# Side-chain swaps in a minibinder against ZapA

The target was cell division protein ZapA from Gammaproteobacteria.

Target sequence: MAKKLPYRAVTASGNQFEFEFPLHPDTASSVHVHNLLDVLLGTLDRELRHVPGVSNGDVLQALAMLLAVRTRILPGREEMLAGLSRELLESALAAAVSEPPGNLPPEQPREVH

Starting binder, 69 residues: SLEARIRALQKILKALQKMEKEYKAKLAKSKSTRERRKLEDILDGIGRAERFTEFKIAMLKQELAEQQQ

Structure prediction before any mutation:
């Protein structure tokens, strides 16, 4: 079974990226995964619009720490959850890196960013 | 049917894309910080609805493909 979660992201410059993330076989709700992803990315994008000059490295570090913090506070066996989190991250990164850069045409805004 | 549901969602997506284009044009003309933030919030909401609609279409298409095999 190879269910995929599609997601389209738009950069501030209007570049579009379409992803096809593999869903883990034990996914309880693809709707919940989609909605959480969209909320997290939307919140991050809003912050970056209002705070100029945030480095890409700082963004990546904050996201990695977010996963670590969330993994630690989940109920369950800590080593098993950490292993699952690493597996999920590796799977998502592999899918994201395999996509060509800007694999959709840029949006055509006049002055929107 | 799955096909009918897909077509209905595609019509909704086109309507959302039209609304997005109209609000982007309003944002491009806006000079007020307060109005620009309101328009950005509206566009964020439209964008979320577009992505959710696209997701639903894709999931239904996967289901349809499984039924045809």
């Amino acid at each position: 079974m190879a269910k995929k979660l599609p997601y389209r992201a738009v950069t501030a410059s209007g570049n579009q990226f379409e992803f096809e993330f593999p869903l883990h076989p034990d996914t309880a709700s693809s709707v919940h995964v989609h909605n959480l992803l969209d909320v997290l990315l939307g919140t991050l994008d809003r912050e970056l619009r209002h705070v100029p000059g945030v480095s890409n490295g700082d963004v990546l570090q904050a996201l990695a720490m977010l996963l670590a913090v969330r993994t630690r506070i989940l109920p369950g066996r800590e080593e098993m959850l950490a292993g699952l989190s690493r597996e999920l991250l590796e799977s998502a990164l592999a899918a994201a890196v395999s996509e060509p850069p800007g694999n959709l045409p840029p949006e055509q805004p006049r002055e929107v960013h | 049917s799955l096909e009918a549901r897909i077509r209905a969602l595609q019509k909704i997506l086109k309507a959302l894309q039209k609304m997005e284009k109209e609000y982007k044009a309003k944002l491009a003309k806006s000079k007020s910080t307060r109005e620009r933030r309101k328009l950005e919030d509206i566009l964020d909401g439209i964008g979320r609805a577009e992505r959710f609609t696209e997701f639903k279409i894709a999931m239904l298409k996967q289901e349809l493909a499984e039924q045809q095999q």

All structures and binding effects here came from computer modelling, and none was measured.

## Step 1: binder positions 27 and 63

The first step examined tyrosine in place of Leu27, in helix 1, and aspartate in place of Glu63, in helix 2. Predicted binding was enhanced.

The starting binder had no reliable placement on the target. In the variant, Asp63 formed a salt bridge with target Lys3, while Tyr27 made no consistent contact. The bridge may have helped anchor the binder, but neither swap was tested alone. Both entered the baseline, the best design so far.

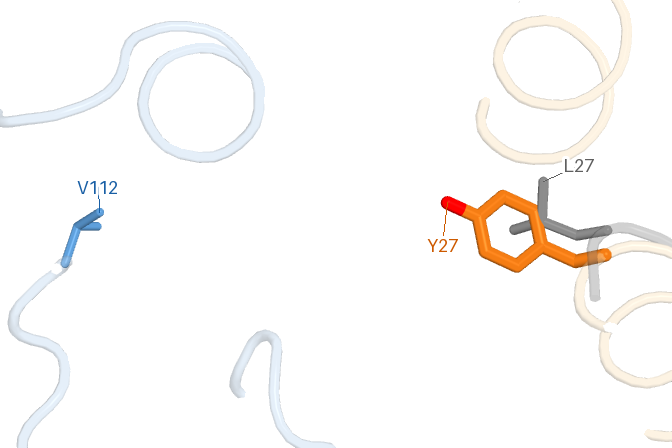
Tyrosine in place of Leu27 near target Val112, with the old side chain gray, the new one orange and the target blue. These views use one predicted model apiece and draw its polar contacts as dashes; the description keeps to bonds found in a majority of the models.

## Step 2: binder position 40

With aspartate in place of Glu40, modelled binding surpassed that of the baseline.

Glu40, in helix 2, had hydrogen-bonded to target His50. The shorter Asp40 instead formed salt bridges with target Arg46, Arg49 and Arg110 and rested against Val112. Binder Arg37 traded its hydrogen bond to target His50 for contacts with Val112, and binder Asp41 paired with target Arg46. The charge was unchanged, so the shorter reach probably suited this arginine cluster better. Asp40 was kept.

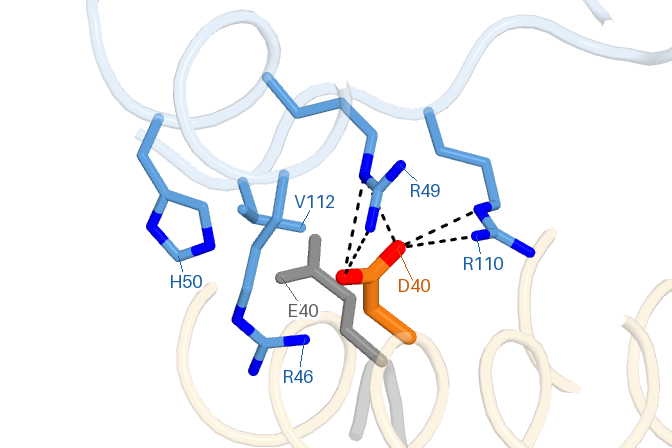
Aspartate in place of Glu40, with target Arg46, Arg49, His50, Arg110 and Val112.

## Step 3: binder position 33

The binder bearing leucine in place of Thr33 was predicted to engage the target more tightly than the baseline did.

Thr33 had only grazed Val112 and His113 at the target's C-terminus, whereas leucine packed against both. A longer, nonpolar side chain plausibly closed the gap. Leu33 was carried forward.

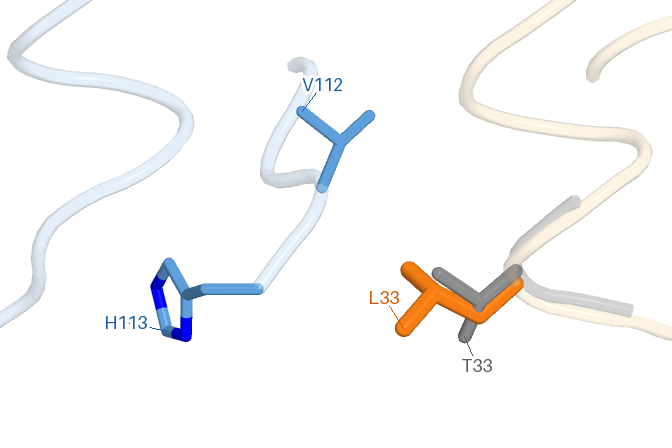
Leucine in place of Thr33, beside target Val112 and His113.

## Step 4: binder position 37

With isoleucine in place of Arg37, affinity was estimated to be lower than the baseline's.

Arginine had lain against target His50 and Val112 and hydrogen-bonded to the Val112 backbone. Isoleucine kept only the Val112 packing. Binder Tyr27 gained a hydrogen bond to the backbone of target Glu111, but binder Leu33 and Asp40 lost packing. The site seemed to need arginine's reach and polar tip, and Arg37 stayed.

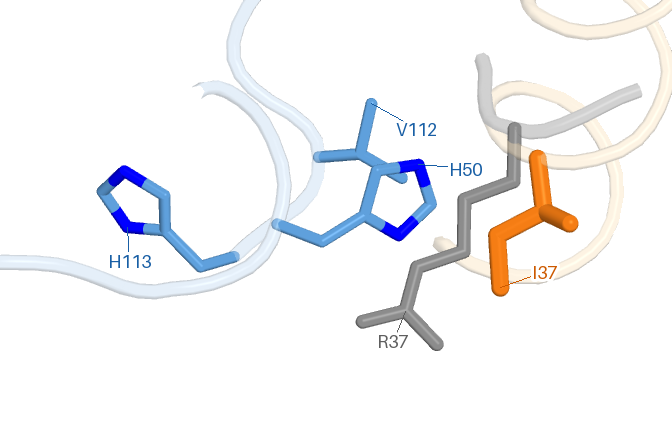
Isoleucine in place of Arg37, with target His50, Val112 and His113.

## Step 5: binder positions 19, 33, 40 and 66

This step examined isoleucine in place of Met19, threonine in place of Leu33, glutamate in place of Asp40 and alanine in place of Glu66. Predicted binding was greatly diminished.

The variant could not be placed reliably. It undid the gains of steps 2 and 3 and removed the carboxylate with which Glu66 had paired with target Lys3. Met19 had made no lasting contact, so the other swaps were the likelier causes. None was kept.

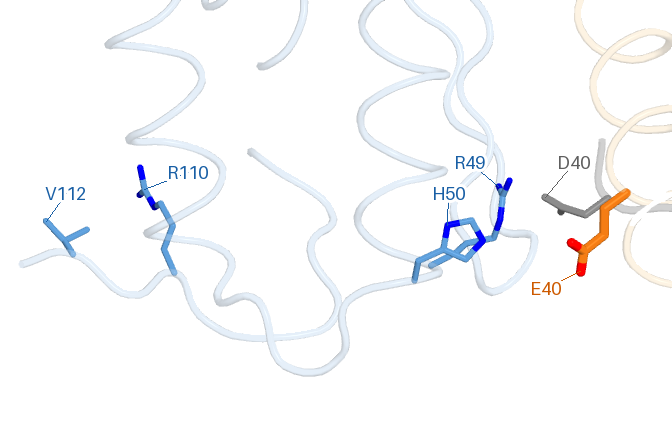
Glutamate in place of Asp40, with target Arg49, His50, Arg110 and Val112.

## Step 6: binder position 44

With serine in place of Asp44, computed binding trailed the baseline's by a wide margin.

Asp44, a helical turn from Asp40, had formed salt bridges with target Arg49 and Arg110. Neutral serine managed only a hydrogen bond to Arg110, and binder Leu33 and Arg37 also lost contacts. A hydroxyl was apparently a poor substitute for a negative charge between arginines. Asp44 was retained.

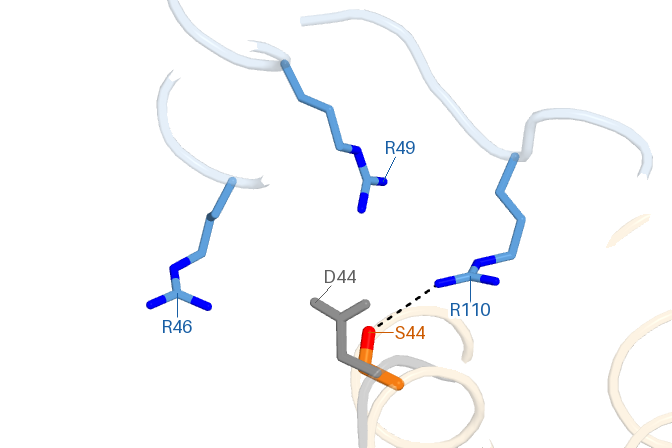
Serine in place of Asp44, with target Arg46, Arg49 and Arg110.

## Step 7: binder positions 24, 27, 40 and 54

This binder bore alanine in place of Lys24, lysine in place of Tyr27, glutamate in place of Asp40 and aspartate in place of Glu54. It was predicted to engage the target far less tightly than the baseline did.

No dependable binding arrangement emerged. In the baseline, Lys24 had paired with target Glu107, Glu54 with target Arg8, and Asp40 with target Arg49 and Arg110. Tyr27 by now lay against target Gln108 and Arg110, where a lysine might have been repelled. With every swap disturbing a contact, the loss could not be assigned to one, and all were dropped.

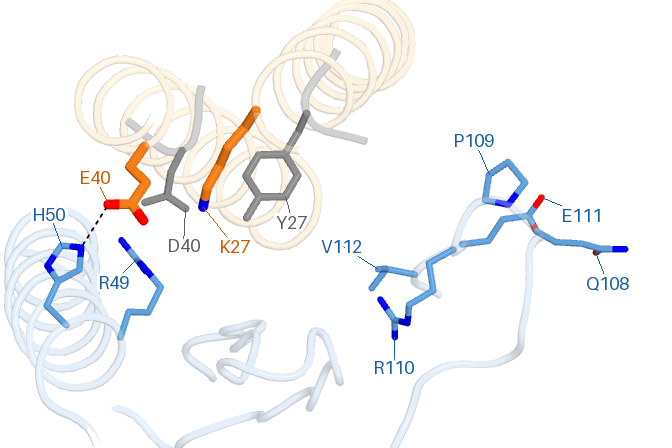
Glutamate in place of Asp40 and lysine in place of Tyr27, with target Arg49, His50 and Gln108 through Val112.

## Step 8: binder positions 20, 21, 24 and 55

The next variant had lysine in place of Glu20, alanine in place of Lys21, histidine in place of Lys24 and tyrosine in place of Phe55. Its affinity was estimated to be higher than the baseline's.

Glu20 had sat near a like charge, target Glu107. Lys20 made that a salt bridge, although it lay near positive target Arg8, and binder Glu50 now came close to Glu107. His24 gave up the old lysine's bridge to Glu107 and leaned on target Arg110. Position 21 made no regular contact either way.

Phe55 had packed against target Ser30, Val31 and His34. Tyrosine kept Val31 and His34, reached Leu5 and Pro6, and hydrogen-bonded to Ser30 and the Val31 backbone. A hydroxyl could well suit this partly polar patch, but the credit belonged to the set, and all four swaps joined the baseline.

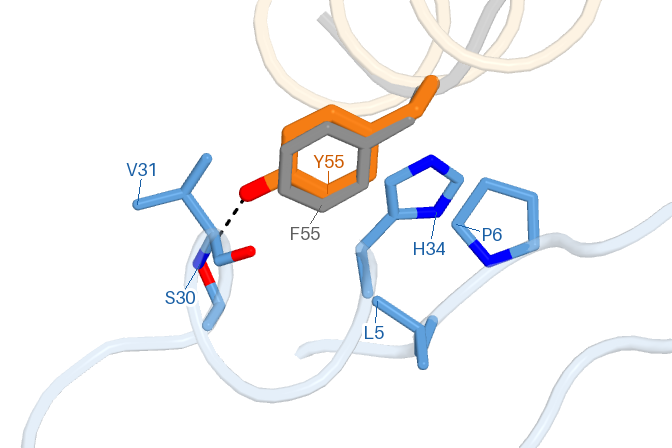
Tyrosine in place of Phe55, among target Leu5, Pro6, Ser30, Val31 and His34.

## Step 9: binder position 19

Here isoleucine in place of Met19 was examined alone. Predicted binding was essentially unaffected.

Neither side chain at this helix 1 position made sustained contact with the target, which also suggested that this swap had not driven the loss in step 5. Met19 stayed.

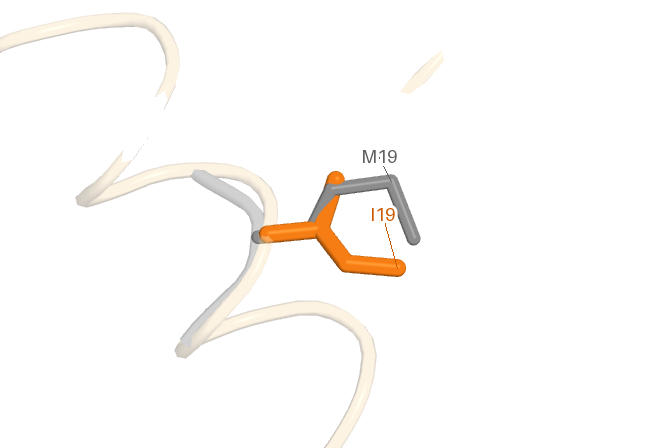
Isoleucine in place of Met19, with no target residue near enough to draw.

## Step 10: binder positions 19 and 22

With isoleucine in place of Met19 and lysine in place of Glu22, modelled binding resembled that of the baseline.

Neither position engaged the target before or after. Binder Tyr27 picked up packing against target Gln108, and binder Tyr55 against target Ser30, without an evident benefit. The baseline stood.

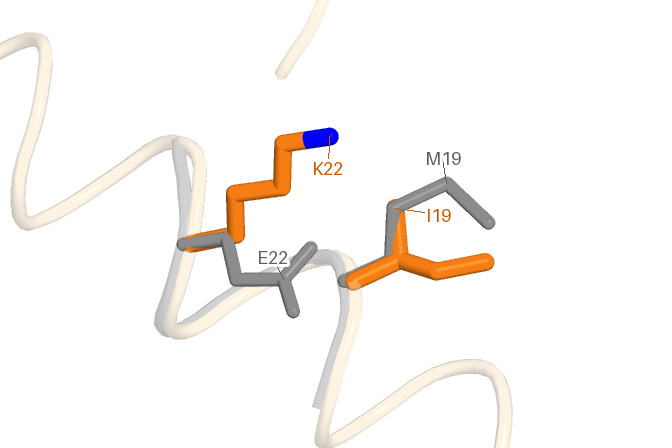
Isoleucine in place of Met19 and lysine in place of Glu22, with no target residue close enough to show.

## Step 11: binder positions 24, 40, 44 and 66

This binder bore asparagine in place of His24, tyrosine in place of Asp40, glutamate in place of Asp44 and methionine in place of Glu66. It was expected to engage the target much less tightly than the baseline did.

Contacts remained plentiful. Asn24 hydrogen-bonded to target Arg110, Tyr40 hydrogen-bonded to target Arg49 and packed against Arg49, Arg110 and Val112, and Met66 lay against target Met1 and Lys3.

However, the salt bridges to target Arg49, Arg110 and Lys3 from these positions were gone. Glu44 paired with target Arg46 instead, while binder Asp41 lost that partner and binder Arg48 came close to its like charge. Packing apparently could not replace well-placed charges, though no swap was isolated. None was kept.

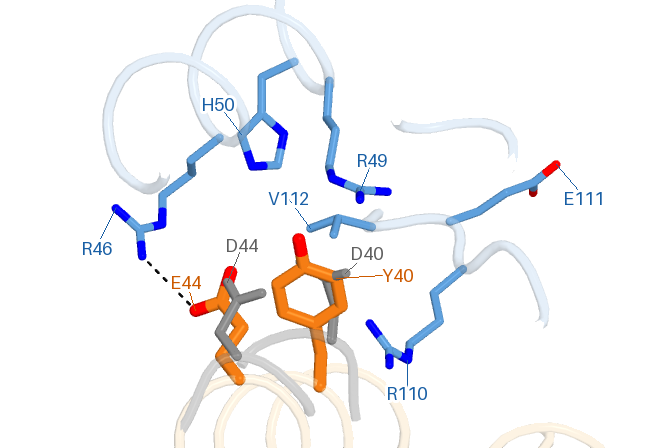
Tyrosine in place of Asp40 and glutamate in place of Asp44, with target Arg46, Arg49, His50 and Arg110 through Val112.

## Step 12: binder position 22

With only lysine in place of Glu22, estimated affinity was close to the baseline's.

Neither residue had a consistent target partner, which probably explained why even a charge reversal mattered so little. Glu22 remained.

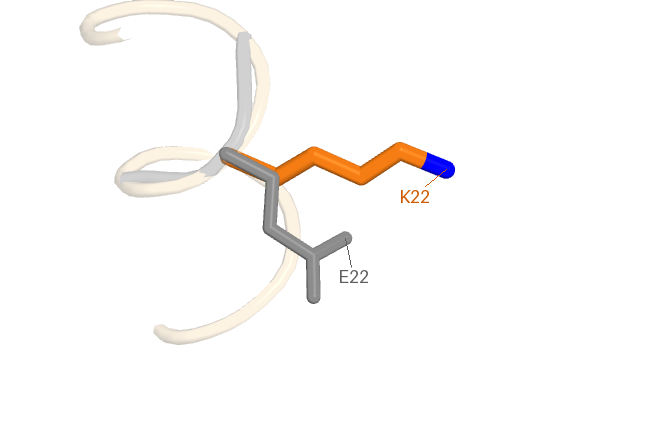
Lysine in place of Glu22, with no target residue within drawing range.

## Step 13: binder position 44

This step examined arginine in place of Asp44. Predicted binding was sharply diminished.

The salt bridges to target Arg49 and Arg110 disappeared, and the new positive charge sat near target Arg46. Binder Leu33, Arg37 and Asp40 each lost a contact too. Since neutral serine had also fared badly, losing the carboxylate was probably damaging enough, with repulsion a possible extra cost. Asp44 stayed.

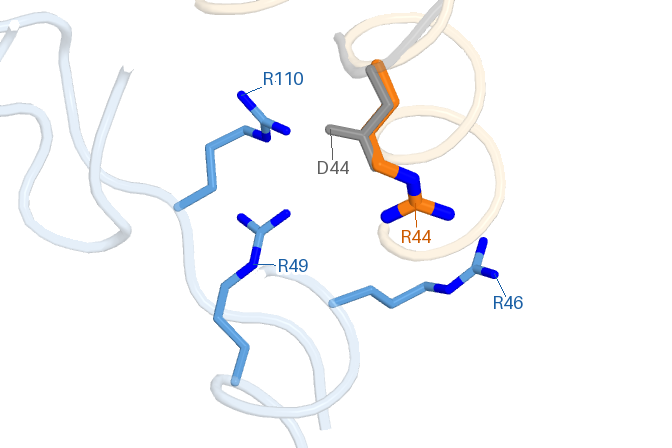
Arginine in place of Asp44, with target Arg46, Arg49 and Arg110.

## Step 14: binder positions 19 and 34

With isoleucine in place of Met19 and alanine in place of Arg34, computed binding was comparable to the baseline's.

Neither position held a contact before or after. Although Arg34 was next to Leu33 in helix 2, its side chain seemed dispensable for the interface. Neither swap was adopted.

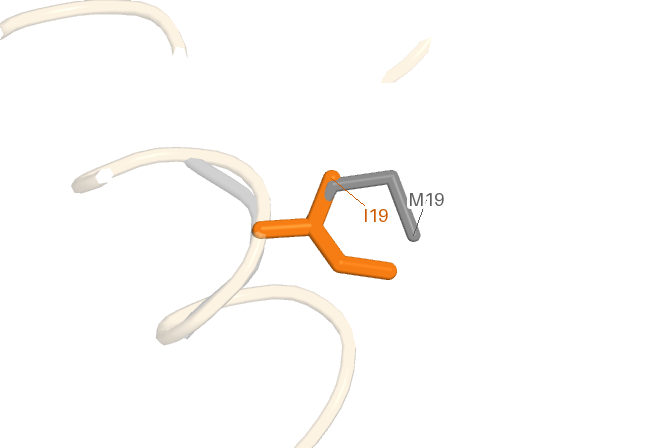
Isoleucine in place of Met19, shown without any nearby target residue.

## Step 15: binder positions 27 and 50

The binder bearing phenylalanine in place of Tyr27 and leucine in place of Glu50 was predicted to engage the target about as tightly as the baseline did.

Phenylalanine preserved the ring's packing against target Arg110 and added Val112, suggesting that the hydroxyl was not essential. Leu50 only brushed target Arg8, losing glutamate's salt bridge there but also its unfavorable closeness to target Glu107. These effects may have cancelled. The baseline was unchanged.

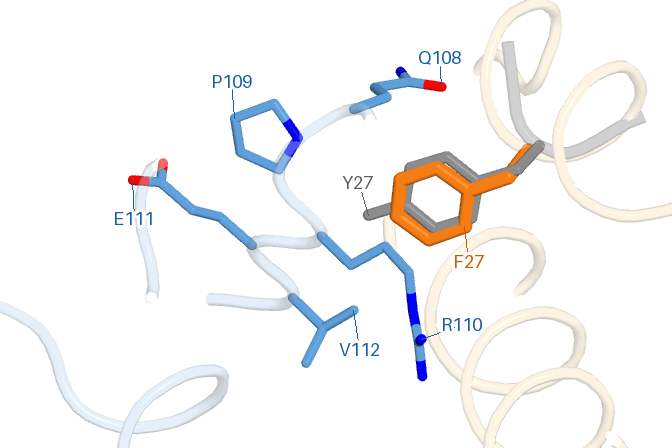
Phenylalanine in place of Tyr27, alongside target Gln108 through Val112.

## Step 16: binder positions 20 and 24

With glutamate in place of Lys20 and arginine in place of His24, affinity was estimated to be far lower than the baseline's.

The variant had no trustworthy placement. Glu20 would have replaced the salt bridge to target Glu107 with a like-charge pairing, and Arg24 would have put a positive charge where histidine had touched target Arg110. Yet earlier baselines had tolerated Glu20 alongside Lys24, so charge alone did not fully explain the drop. Both swaps were discarded.

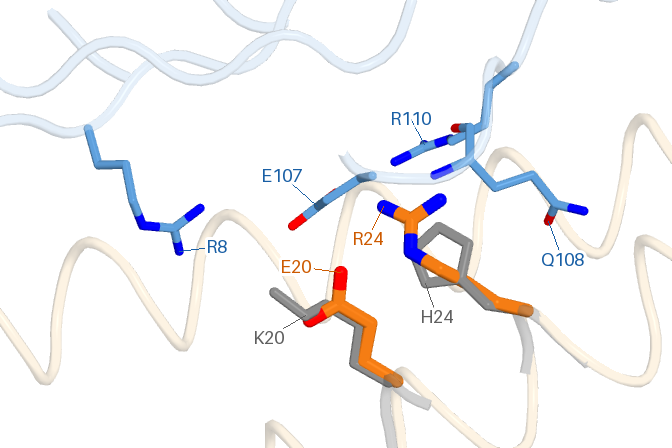
Arginine in place of His24 and glutamate in place of Lys20, laid onto the earlier design's pose, with target Arg8, Glu107, Gln108 and Arg110.

## Step 17: binder positions 20, 28, 40 and 55

This step examined histidine in place of Lys20, tyrosine in place of Ala28, tryptophan in place of Asp40 and serine in place of Tyr55. Predicted binding was severely diminished.

The model found no convincing arrangement. Tryptophan removed the charge facing target Arg49 and Arg110, serine removed the ring lying against target Val31 and His34, and histidine probably weakened the pairing with target Glu107. Tyrosine also added bulk where Ala28 had just skimmed target Gln108. Any of these could have contributed, and none was kept.

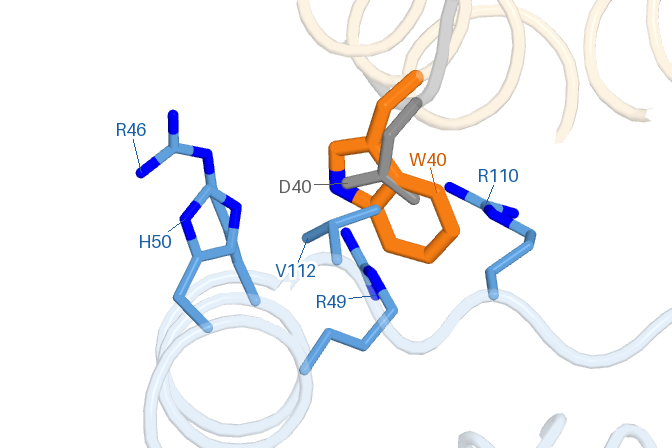
Tryptophan in place of Asp40, laid onto the earlier design's pose, with target Arg46, Arg49, His50, Arg110 and Val112.

## Step 18: binder position 62

With arginine in place of Gln62, modelled binding fell far behind the baseline's.

Gln62, late in helix 2, had packed against target Lys3 and hydrogen-bonded to the backbone of target Lys4. The arginine variant could not be positioned with confidence. A longer, positive side chain probably fitted poorly beside those lysines and may have broken the backbone hydrogen bond. Gln62 stayed.

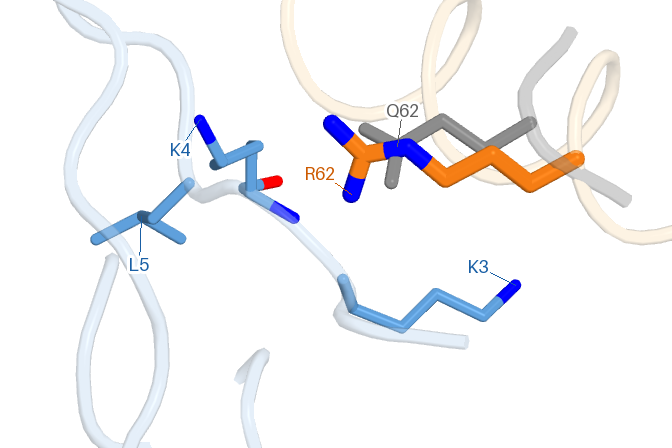
Arginine in place of Gln62, laid onto the earlier design's pose, with target Lys3, Lys4 and Leu5.

## The resulting binder

The best design was the baseline reached in step 8, with a confidently modelled interface and far better predicted binding than the start. It carried Lys20, Ala21, His24, Tyr27, Leu33, Asp40, Tyr55 and Asp63.

Final sequence: SLEARIRALQKILKALQKMKAEYHAKYAKSKSLRERRKLDDILDGIGRAERFTEYKIAMLKQDLAEQQQ

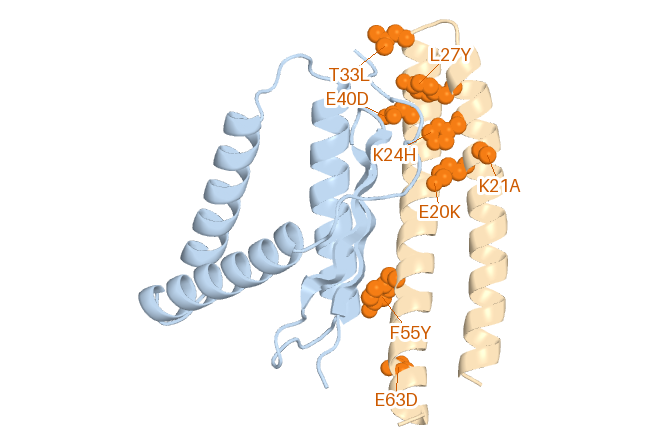
The whole final complex, with the target pale blue, the binder pale orange and the side chains that differ from the start as orange spheres.

## What the predictions favored against ZapA

The clearest preference was for aspartates at binder positions 40 and 44, facing target Arg49 and Arg110, with binder Asp41 pairing with target Arg46. Beside them, the predictions favored leucine at 33 and arginine at 37 against target Val112. Either tyrosine or phenylalanine at 27 lay against target Arg110.

At the target's N-terminus, they favored glutamine at binder position 62, with binder Asp63 and Glu66 pairing with target Lys3. Binder Phe52 and Tyr55 covered target Val31 and His34, while binder Lys20, Arg51 and Glu54 met opposite charges at target Glu107, Asp38 and Arg8. Apart from Gln62, these residues were tested only in groups or not at all, so the case for each was weaker.

The predictions argued against lengthening Asp40, removing or reversing the charge at 44, shortening Arg37 to isoleucine, and placing arginine at 62. Binder positions 19, 22 and 34 tolerated the swaps tried but offered no predicted gain.